Designing a helical minibinder against ribonuclease VapC

The target was ribonuclease VapC from the Microgenomates group, with the sequence: MFIPDTNILIYAFEGKEPFASLLVEWTKKKTLALSVIAVAEFMVGATDEEIERLGILVESVEVYKIDYEIGKLAAMYRREFLRKKKKAFLLDCMLAATAKVHNLTLVTVNKADFPMKDIKILEP

The starting binder had 94 residues: NNSSSKLARLIRNIREDIRELQKFLEKLEPLYKYFEKRAKGGGEKAKKIADQIAEAIVVIKALIADLKKELEELEKEDDDDDDDDDDDDDDDDQ

The two are predicted to dock like this:
Amino acid sequence: MFIPDTNILIYAFEGKEPFASLLVEWTKKKTLALSVIAVAEFMVGATDEEIERLGILVESVEVYKIDYEIGKLAAMYRREFLRKKKKAFLLDCMLAATAKVHNLTLVTVNKADFPMKDIKILEP
Amino acid sequence: NNSSSKLARLIRNIREDIRELQKFLEKLEPLYKYFEKRAKGGGEKAKKIADQIAEAIVVIKALIADLKKELEELEKEDDDDDDDDDDDDDDDDQ
């Protein structure tokens, strides 16, 4: 199961390769997971057409919520990386925590935003 | 004063986290309304997703409340340090 960050979704919806083909493959094979974090952030900049396509996609794949367990783990990641002066914003920590709790592979074009050593990360 | 500098940085980081979470709530609201509207049209999957977003909103609000409480406590410590000894002028002695 693959959980993409917001930028992967943006690039895929723009038709940029390899992201567009990967999104289609993950959807077809039922290996796509979405976080409400990435979906909400995507929606801010999305066109009306992209919002409609997003709504259809969200209803066809596994969508992961933010619960207290994920919020707590995200806070722990945030505190650890602030002490280490690492770039890891709280919302990115929540996405990483979602991947950790549900044993998903996080997909990003910027691995530096996710300095966690205990999650699987794919840079396409 | 190394302790005062670390406390100030922690306070700034907590304020940043609160702002980030508040902005994220603003993004969740229209997402919730979108799926709630689709659910009224008979979409059972849309209803499930709307419920998941509603739970995320509750959790994020609780996290903000917890951070605001921590911030208030830390700001009391910062004020006490400033009032107590006035020796936080450690201009790179560290």
């Amino acid at each position: 199961m693959f959980i993409p960050d917001t930028n992967i979704l943006i690039y895929a919806f723009e038709g940029k390769e390899p992201f567009a083909s990967l999104l289609v493959e993950w959807t077809k094979k039922k290996t796509l997971a979405l976080s409400v974090i990435a979906v909400a952030e995507f929606m801010v900049g999305a066109t009306d057409e992209e919002i409609e396509r997003l709504g259809i996609l969200v209803e066809s794949v596994e969508v992961y919520k933010i619960d207290y367990e994920i919020g707590k783990l995200a806070a722990m990641y945030r505190r650890e990386f602030l002490r280490k002066k690492k770039k890891a914003f709280l919302l990115d920590c929540m996405l990483a925590a979602t991947a950790k709790v549900h044993n998903l592979t996080l997909v990003t074009v910027n691995k530096a935003d996710f300095p966690m050593k205990d999650i699987k990360i794919l840079e396409p | 004063n190394n302790s005062s500098s670390k406390l100030a940085r922690l306070i700034r980081n907590i304020r940043e986290d609160i702002r980030e979470l508040q902005k994220f709530l603003e993004k969740l609201e229209p997402l919730y309304k979108y799926f709630e509207k689709r659910a009224k049209g008979g979409g059972e999957k849309a209803k499930k997703i709307a419920d998941q977003i509603a739970e995320a909103i509750v959790v994020i609000k609780a996290l903000i409340a917890d951070l605001k409480k921590e911030l208030e406590e830390l700001e009391k410590e910062d004020d006490d340090d400033d009032d107590d000894d006035d020796d936080d002028d450690d201009d790179d002695d560290q």

The binder laid two helices across a largely helical site. On the target, Ile37, Ala40, Met43, Val58, Leu90, Leu91 and Met94 offered nonpolar surface, flanked by Arg78 and Arg79 at one end and Glu59 at the other. The binder's first helix covered most of this surface, while its second followed the target segment from Val63 to Asp67. All structures and effects on binding were predicted by a model, so they are plausible estimates and not measurements. Each mutant was compared with the baseline, the best design up to that point.

The first mutant, Y34V with E70I, ranked far worse than the starting design. Binder Tyr34 had rested against target Met43, Ile51 and Gly55, and binder Glu70 had formed a salt bridge with target Arg79. Neither replacement kept a steady contact, presumably because valine was too short and isoleucine lacked the charge. Either loss could have caused the drop.

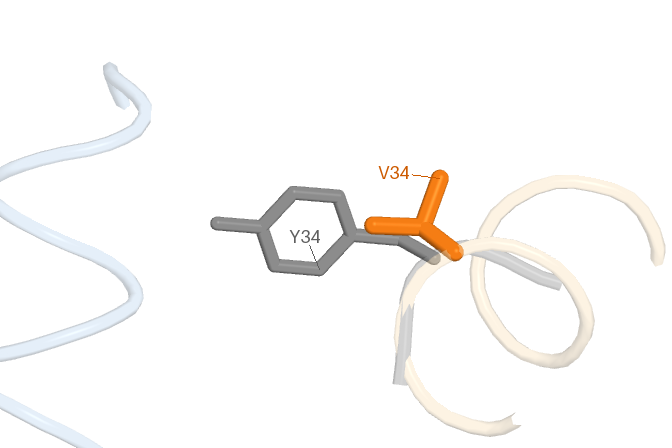
Y34V is shown with the old binder laid onto the new pose, the old side chain gray and the new one orange; target residues, blue in close-ups, were too distant to draw here. Dashes in these pictures mark polar contacts in a single prediction; the text follows the consensus of the predictions, so the two can differ.

The combination of I14W and I53M ranked worse. Binder Trp14 reached target Arg79 and Leu82, where isoleucine had made no lasting contact, and Met53 settled against target Val36. Elsewhere, however, binder Glu20, Leu31 and Tyr34 lost packing against target Leu91, Val39 and Met43, respectively. The longer side chains may have gained their contacts by disturbing the overall fit.

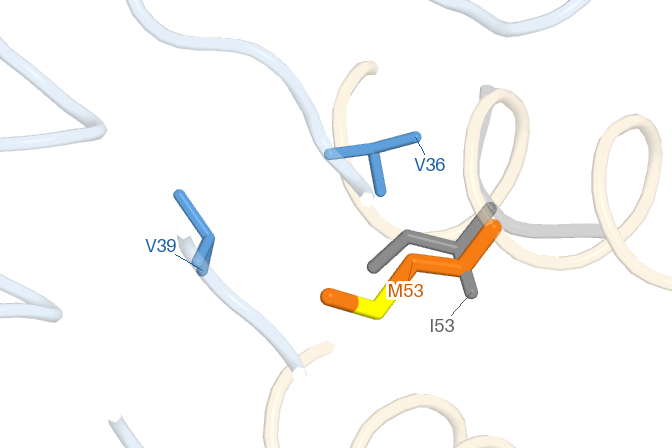
I53M is shown beside target Val36 and Val39.

With F24L and V59T, the design ranked better. Binder Leu24 kept the phenylalanine's contacts with target Ile37 and Leu91 but gave up target Ala40, which binder Leu28 now met. Thr59 retained the valine's packing against target Ile66 and Asp67 and added a hydrogen bond to the Ile66 backbone. Threonine resembles valine in shape, so it can supply a hydroxyl with little disruption. Either substitution might have produced the gain, and both entered the baseline.

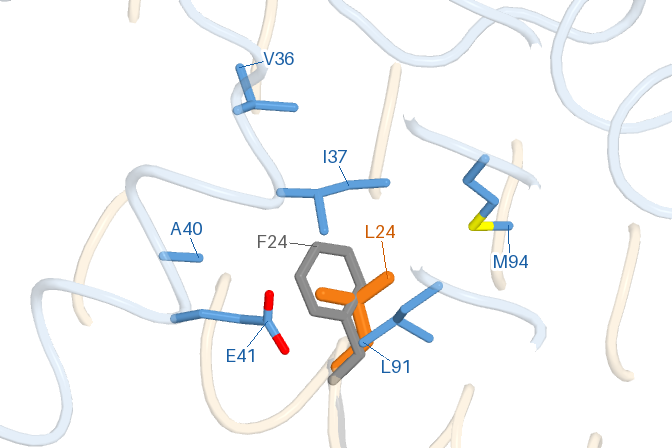
F24L is shown among target Val36, Ile37, Ala40, Glu41, Leu91 and Met94.

The mutant carrying D17N and D80A ranked far worse. Binder Asp17 had lain against target Arg78 and Leu90, forming a salt bridge with the arginine. Neutral Asn17 instead made hydrogen bonds to the backbone of target Ala88 and Leu90, and the bridge from binder Glu70 to target Arg79 also disappeared. Since binder position 80 had no steady contact in either form, the lost charge at 17 was the likelier cause.

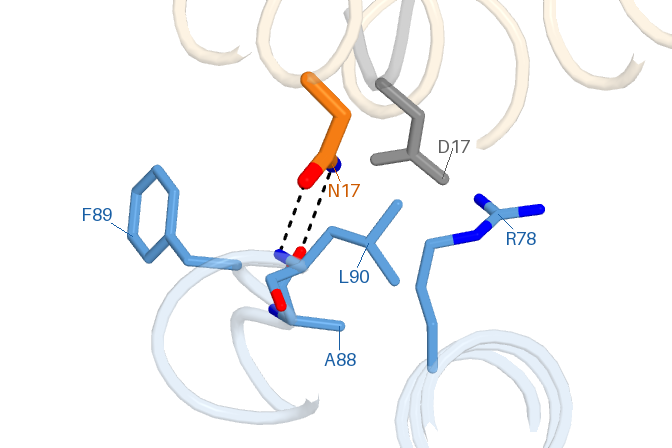
D17N is shown with target Arg78, Ala88, Phe89 and Leu90.

Pairing L21F with Q52R gave a much worse ranking. Binder Phe21 touched target Leu90 and Met94, as leucine had, but binder Asp17 lost its packing on Leu90, and binder Lys27 and Leu28 lost theirs on target Ala40. Arg52 kept the hydrogen bond to the backbone of target Val63 while placing a positive charge beside target Lys65. Crowding by the ring and charge repulsion were both plausible explanations.

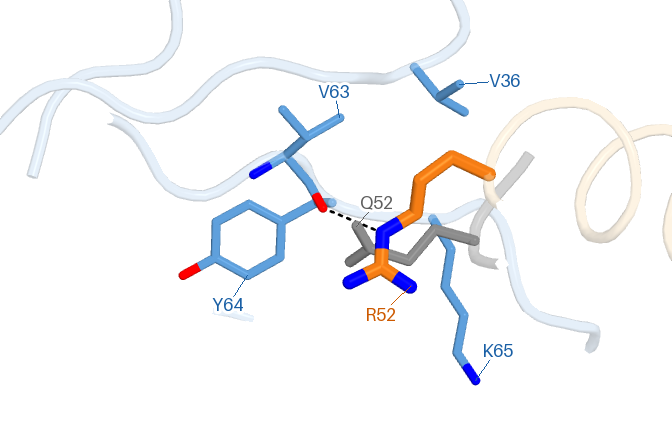
Q52R is shown with target Val36, Val63, Tyr64 and Lys65.

R9F and N13I together ranked better. Binder Arg9 had lacked a steady partner, whereas Phe9 lay against target Leu82 and Arg83. Ile13 kept the asparagine's contact with target Leu82 and added Arg79, which binder Ile14 now also reached. An arginine has a hydrocarbon stem beneath its charged tip, so this basic patch probably suited nonpolar partners better than another positive charge. Both substitutions were carried forward, although their separate contributions were unknown.

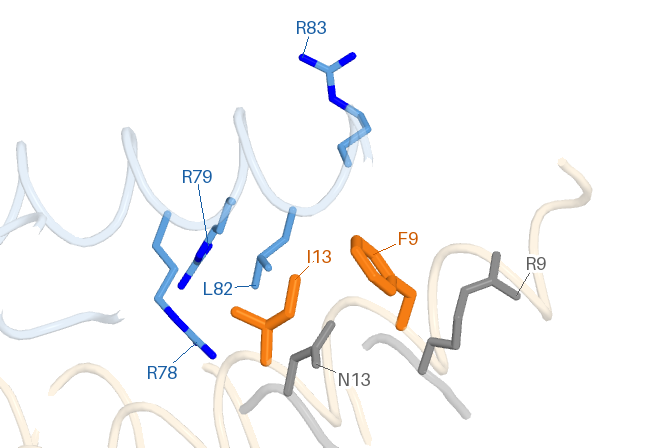
N13I and R9F are shown with target Arg78, Arg79, Leu82 and Arg83.

Against this new baseline, E16Q with D17N ranked far worse. Binder Glu16 and Asp17 had each formed a salt bridge with target Arg78. Gln16 still touched that arginine and Asn17 hydrogen-bonded to it, but neither amide could balance its charge. Because the side chains hardly changed in size, the result again suggested that Arg78 needed an acidic partner.

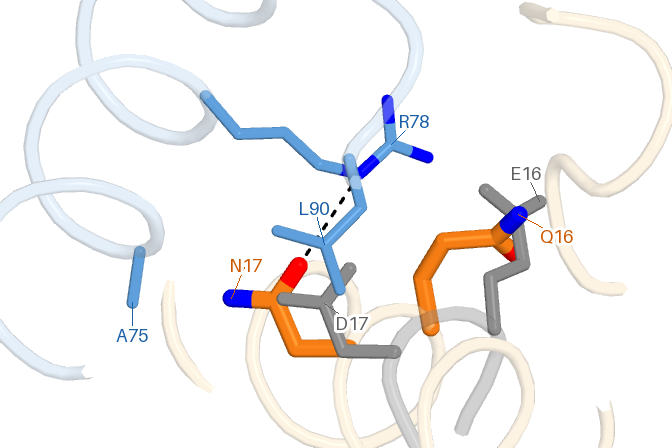
D17N and E16Q are shown with target Ala75, Arg78 and Leu90.

Introducing I13W and E70D made the ranking far worse. Binder Trp13 contacted target Arg78 and Leu82 in place of Arg79 and Leu82. Nearby, binder Phe9 lost target Arg83, and binder Leu10 and Ile14 lost target Arg79. Asp70 preserved the salt bridge to Arg79, so disruption by the bulky tryptophan seemed the simpler explanation, though a cost from the shorter acid could not be excluded.

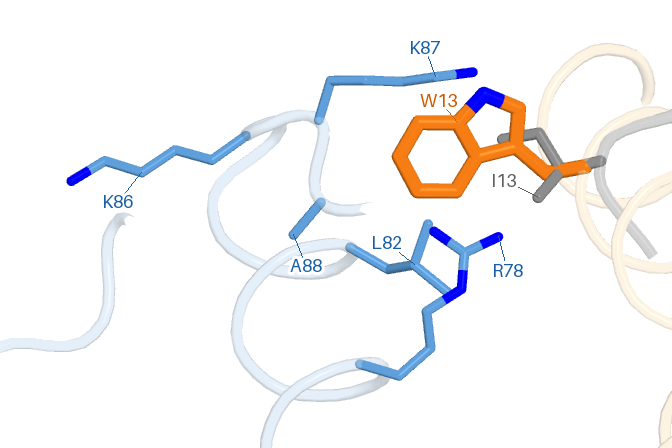
I13W is shown with target Arg78, Leu82, Lys86, Lys87 and Ala88, with the old binder laid onto the new pose.

The mutant with L28D and P30L ranked much worse. Binder Leu28 had packed against target Ala40, which Asp28 only grazed. Position 30 went from a marginal contact with target Met43 to no steady contact. Placing a carboxylate against nonpolar surface costs it favorable interactions with water, and this probably contributed, although removing proline could also have altered the shape of the helix.

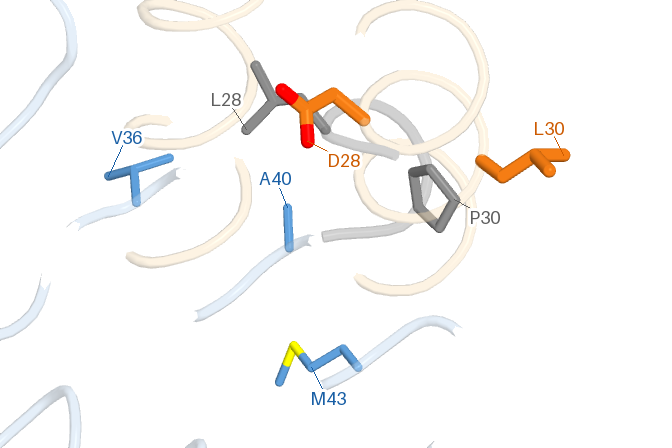
L28D and P30L are shown with target Val36, Ala40 and Met43.

F35Y combined with K45R ranked worse. Binder Phe35 had covered target Gly55, Val58 and Glu59, but Tyr35 retained only Val58. Arg45 stayed against target Glu59 and added hydrogen bonds to the backbone of Glu59 and Val61. Those bonds did not rescue the pair, perhaps because the tyrosine hydroxyl fitted poorly where the ring lay close to the target helix.

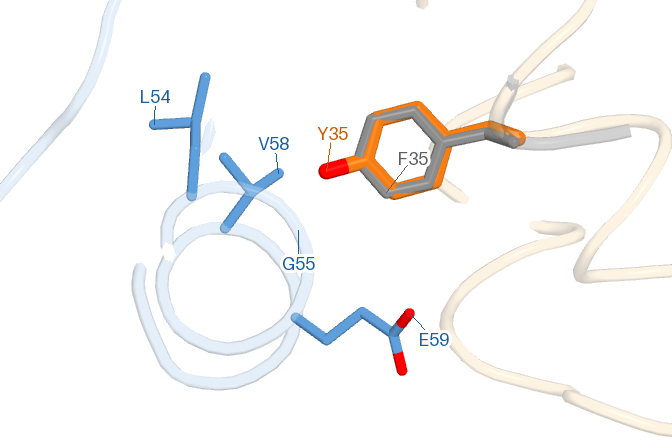
F35Y is shown with target Leu54, Gly55, Val58 and Glu59.

When A56S and T59I were made together, the design ranked better. Binder Ala56 had only brushed the target, whereas Ser56 packed against target Ile66 and hydrogen-bonded to its backbone. In the baseline, binder Thr59 had been touching target Asp67 and Tyr68 without its earlier hydrogen bond; Ile59 kept both contacts and added Ile66. The pair appeared to divide the work, with serine satisfying a polar backbone group and isoleucine supplying packing. Both joined the baseline.

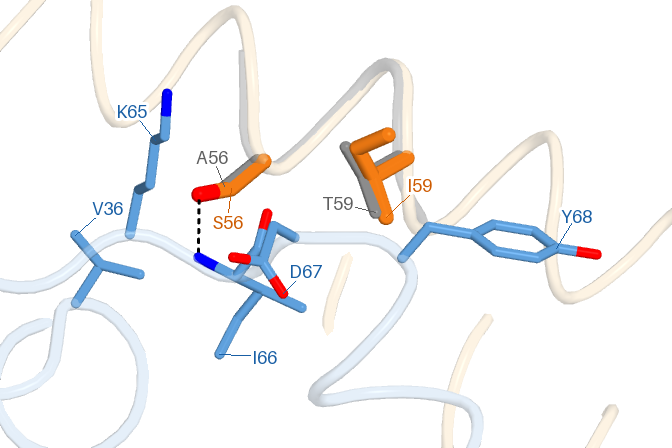
T59I and A56S are shown with target Val36, Lys65, Ile66, Asp67 and Tyr68.

L24S with I59A ranked about the same and was not retained. Binder Ser24 lost most of the leucine's contact with target Ile37, Leu91 and Met94, and Ala59 kept only target Asp67. New packing by binder Leu28, Ile53 and Ala62, against target Ile37, Val36 and Tyr68 respectively, may have compensated. Large side chains at 24 and 59 thus seemed less necessary than their contacts implied.

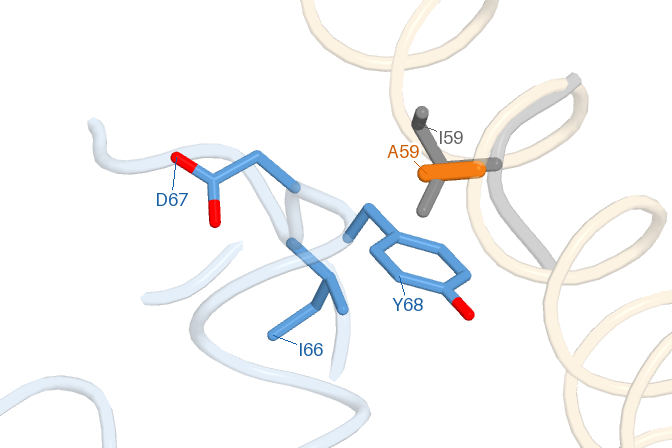
I59A is shown with target Ile66, Asp67 and Tyr68.

The pair L28R and E70I ranked far worse. Binder Leu28 had rested on target Val36 and Ala40, and Glu70 had paired with target Arg79. The mutant could not be placed reliably on the target, so its contacts offered no explanation. A charge at 28 and isoleucine at 70 had each appeared in an earlier large drop, and both remained suspects.

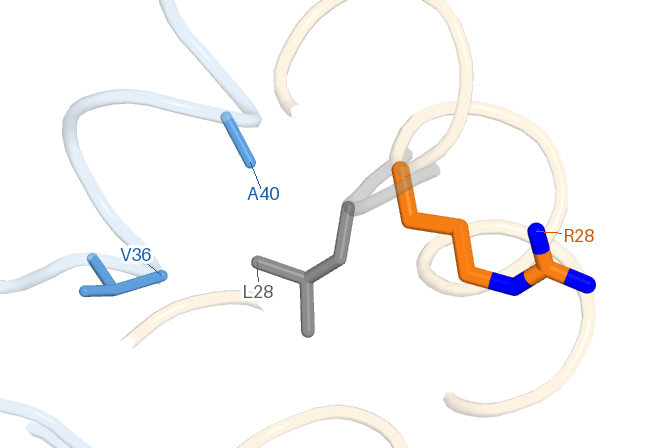
L28R is shown with target Val36 and Ala40.

K6Y and G43S left the ranking essentially unchanged. Neither original residue had held a steady contact. Binder Tyr6 just brushed target Arg83, while Ser43, in the loop between the helices, hydrogen-bonded to target Glu59. Such peripheral contacts may have offered little over contact with water, and the baseline was kept.

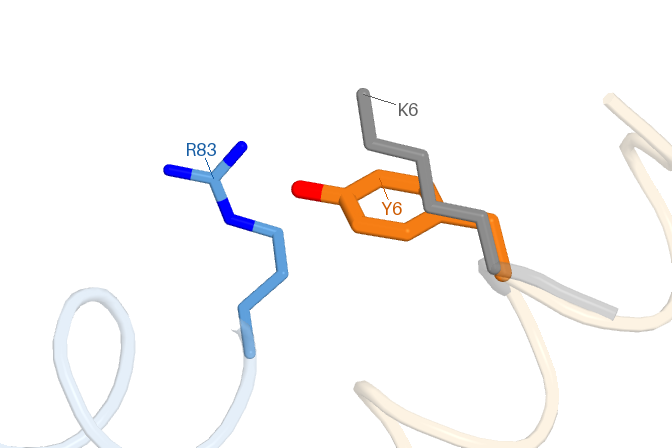
K6Y is shown beside target Arg83.

A mutant bearing K33A and Q94N ranked about level with the baseline. Neither binder position engaged the target steadily before or after substitution, which was consistent with the lack of effect. Neither change was adopted.

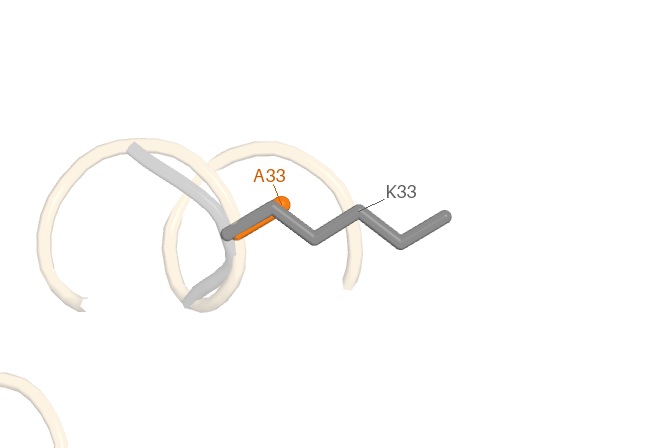
K33A is shown with no target residue near enough to draw.

After D17E and L67F, the design ranked much as before. Binder Glu17 preserved the aspartate's contacts with target Arg78 and Leu90 and extended a further salt bridge to Arg79. Phe67 met target Ala75, whereas leucine had only grazed Arg79. The added contacts brought no clear gain and the pair was not kept, but the contrast with Asn17 suggested that charge mattered more than length at this position.

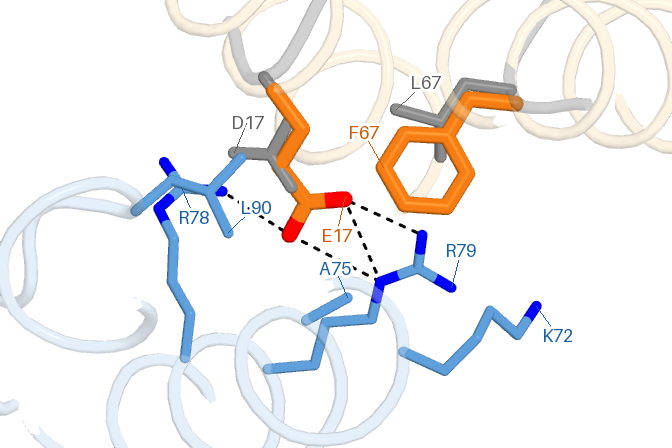
D17E and L67F are shown with target Lys72, Ala75, Arg78, Arg79 and Leu90.

E16L together with D66G ranked about the same, leaving the baseline in place. Binder Leu16 gave up the salt bridge to target Arg78, and Gly66 lost the aspartate's hydrogen bond and packing with target Tyr68. Binder Phe9 and Leu10 also lost their packing, and the contacts did not explain why so much was tolerated. The charge at 16 appeared dispensable, which pointed to D17N as the main liability in the earlier mutant with E16Q.

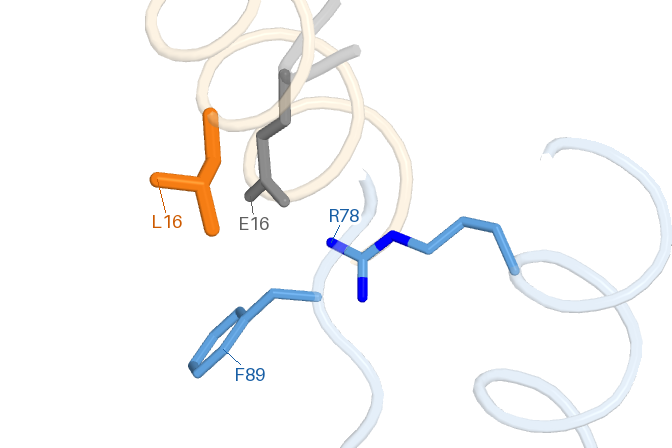
E16L is shown with target Arg78 and Phe89.

L21M and Q52D made no appreciable difference to the ranking and were not carried forward. Binder Met21 kept the leucine's contacts with target Leu90 and Met94. Asp52 lost the hydrogen bond and packing with target Val63 but stayed against Lys65. Flexible methionine may have fitted more easily than the earlier phenylalanine, and an acid may have suited that lysine better than arginine had.

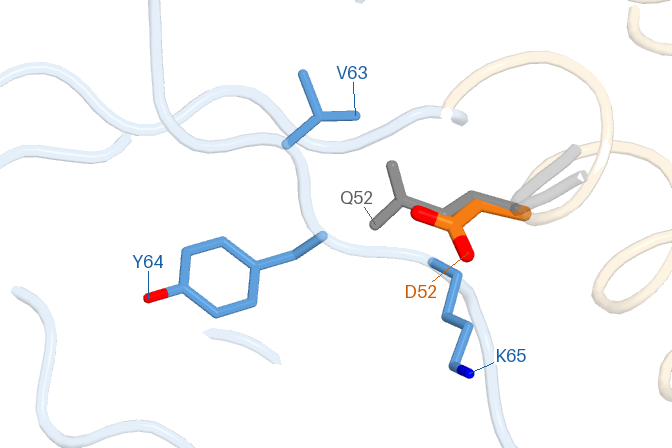
Q52D is shown with target Val63, Tyr64 and Lys65.

The best design overall carried R9F, N13I, F24L, A56S and V59I, the last reached by way of threonine. It ranked far better than the start, and its interface was predicted with confidence.

Its sequence was: NNSSSKLAFLIRIIREDIRELQKLLEKLEPLYKYFEKRAKGGGEKAKKIADQIAESIVIIKALIADLKKELEELEKEDDDDDDDDDDDDDDDDQ

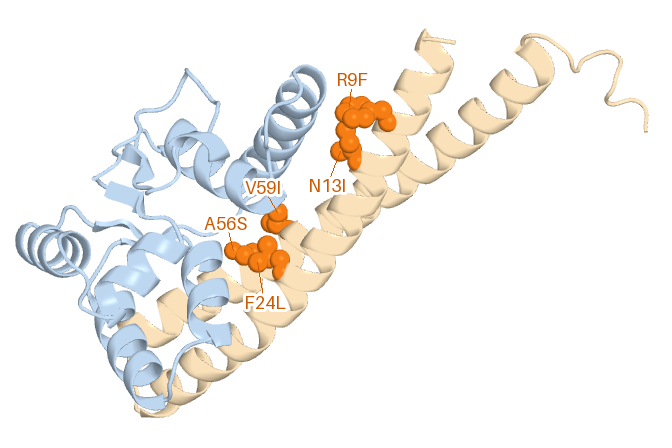
The whole final complex is shown with the target pale blue, the binder pale orange and the side chains that differ from the start as orange spheres.

At the target's basic end, the predictions favored a mixture of acidic and nonpolar side chains. The best-supported requirement was an acid, aspartate or glutamate, at binder position 17 facing target Arg78. Glu70 opposite target Arg79 also seemed worth preserving, although it was never changed alone. Binder Phe9 and Ile13 were favored as a pair around target Leu82.

Across the middle of the site, the predictions favored leucine or methionine at binder position 21 against target Leu90 and Met94, and leucine at 28 against target Val36 and Ala40. Farther along, they favored keeping the binder's Tyr34 and Phe35 rings on the surface around target Gly55. On the second helix, Ser56 bonded to the backbone of target Ile66 was favored together with Ile59, though positions 24 and 59 jointly tolerated small residues.

The changes to avoid, each inferred from paired substitutions, were neutralizing binder position 17 or 70, placing a charge at 28, shrinking Tyr34, adding a hydroxyl to Phe35, setting arginine beside target Lys65, and introducing large rings at binder position 13, 14 or 21. Extra contacts alone did not reliably improve predicted binding, which appeared to depend more on matching charge and size while preserving the fit of neighboring residues.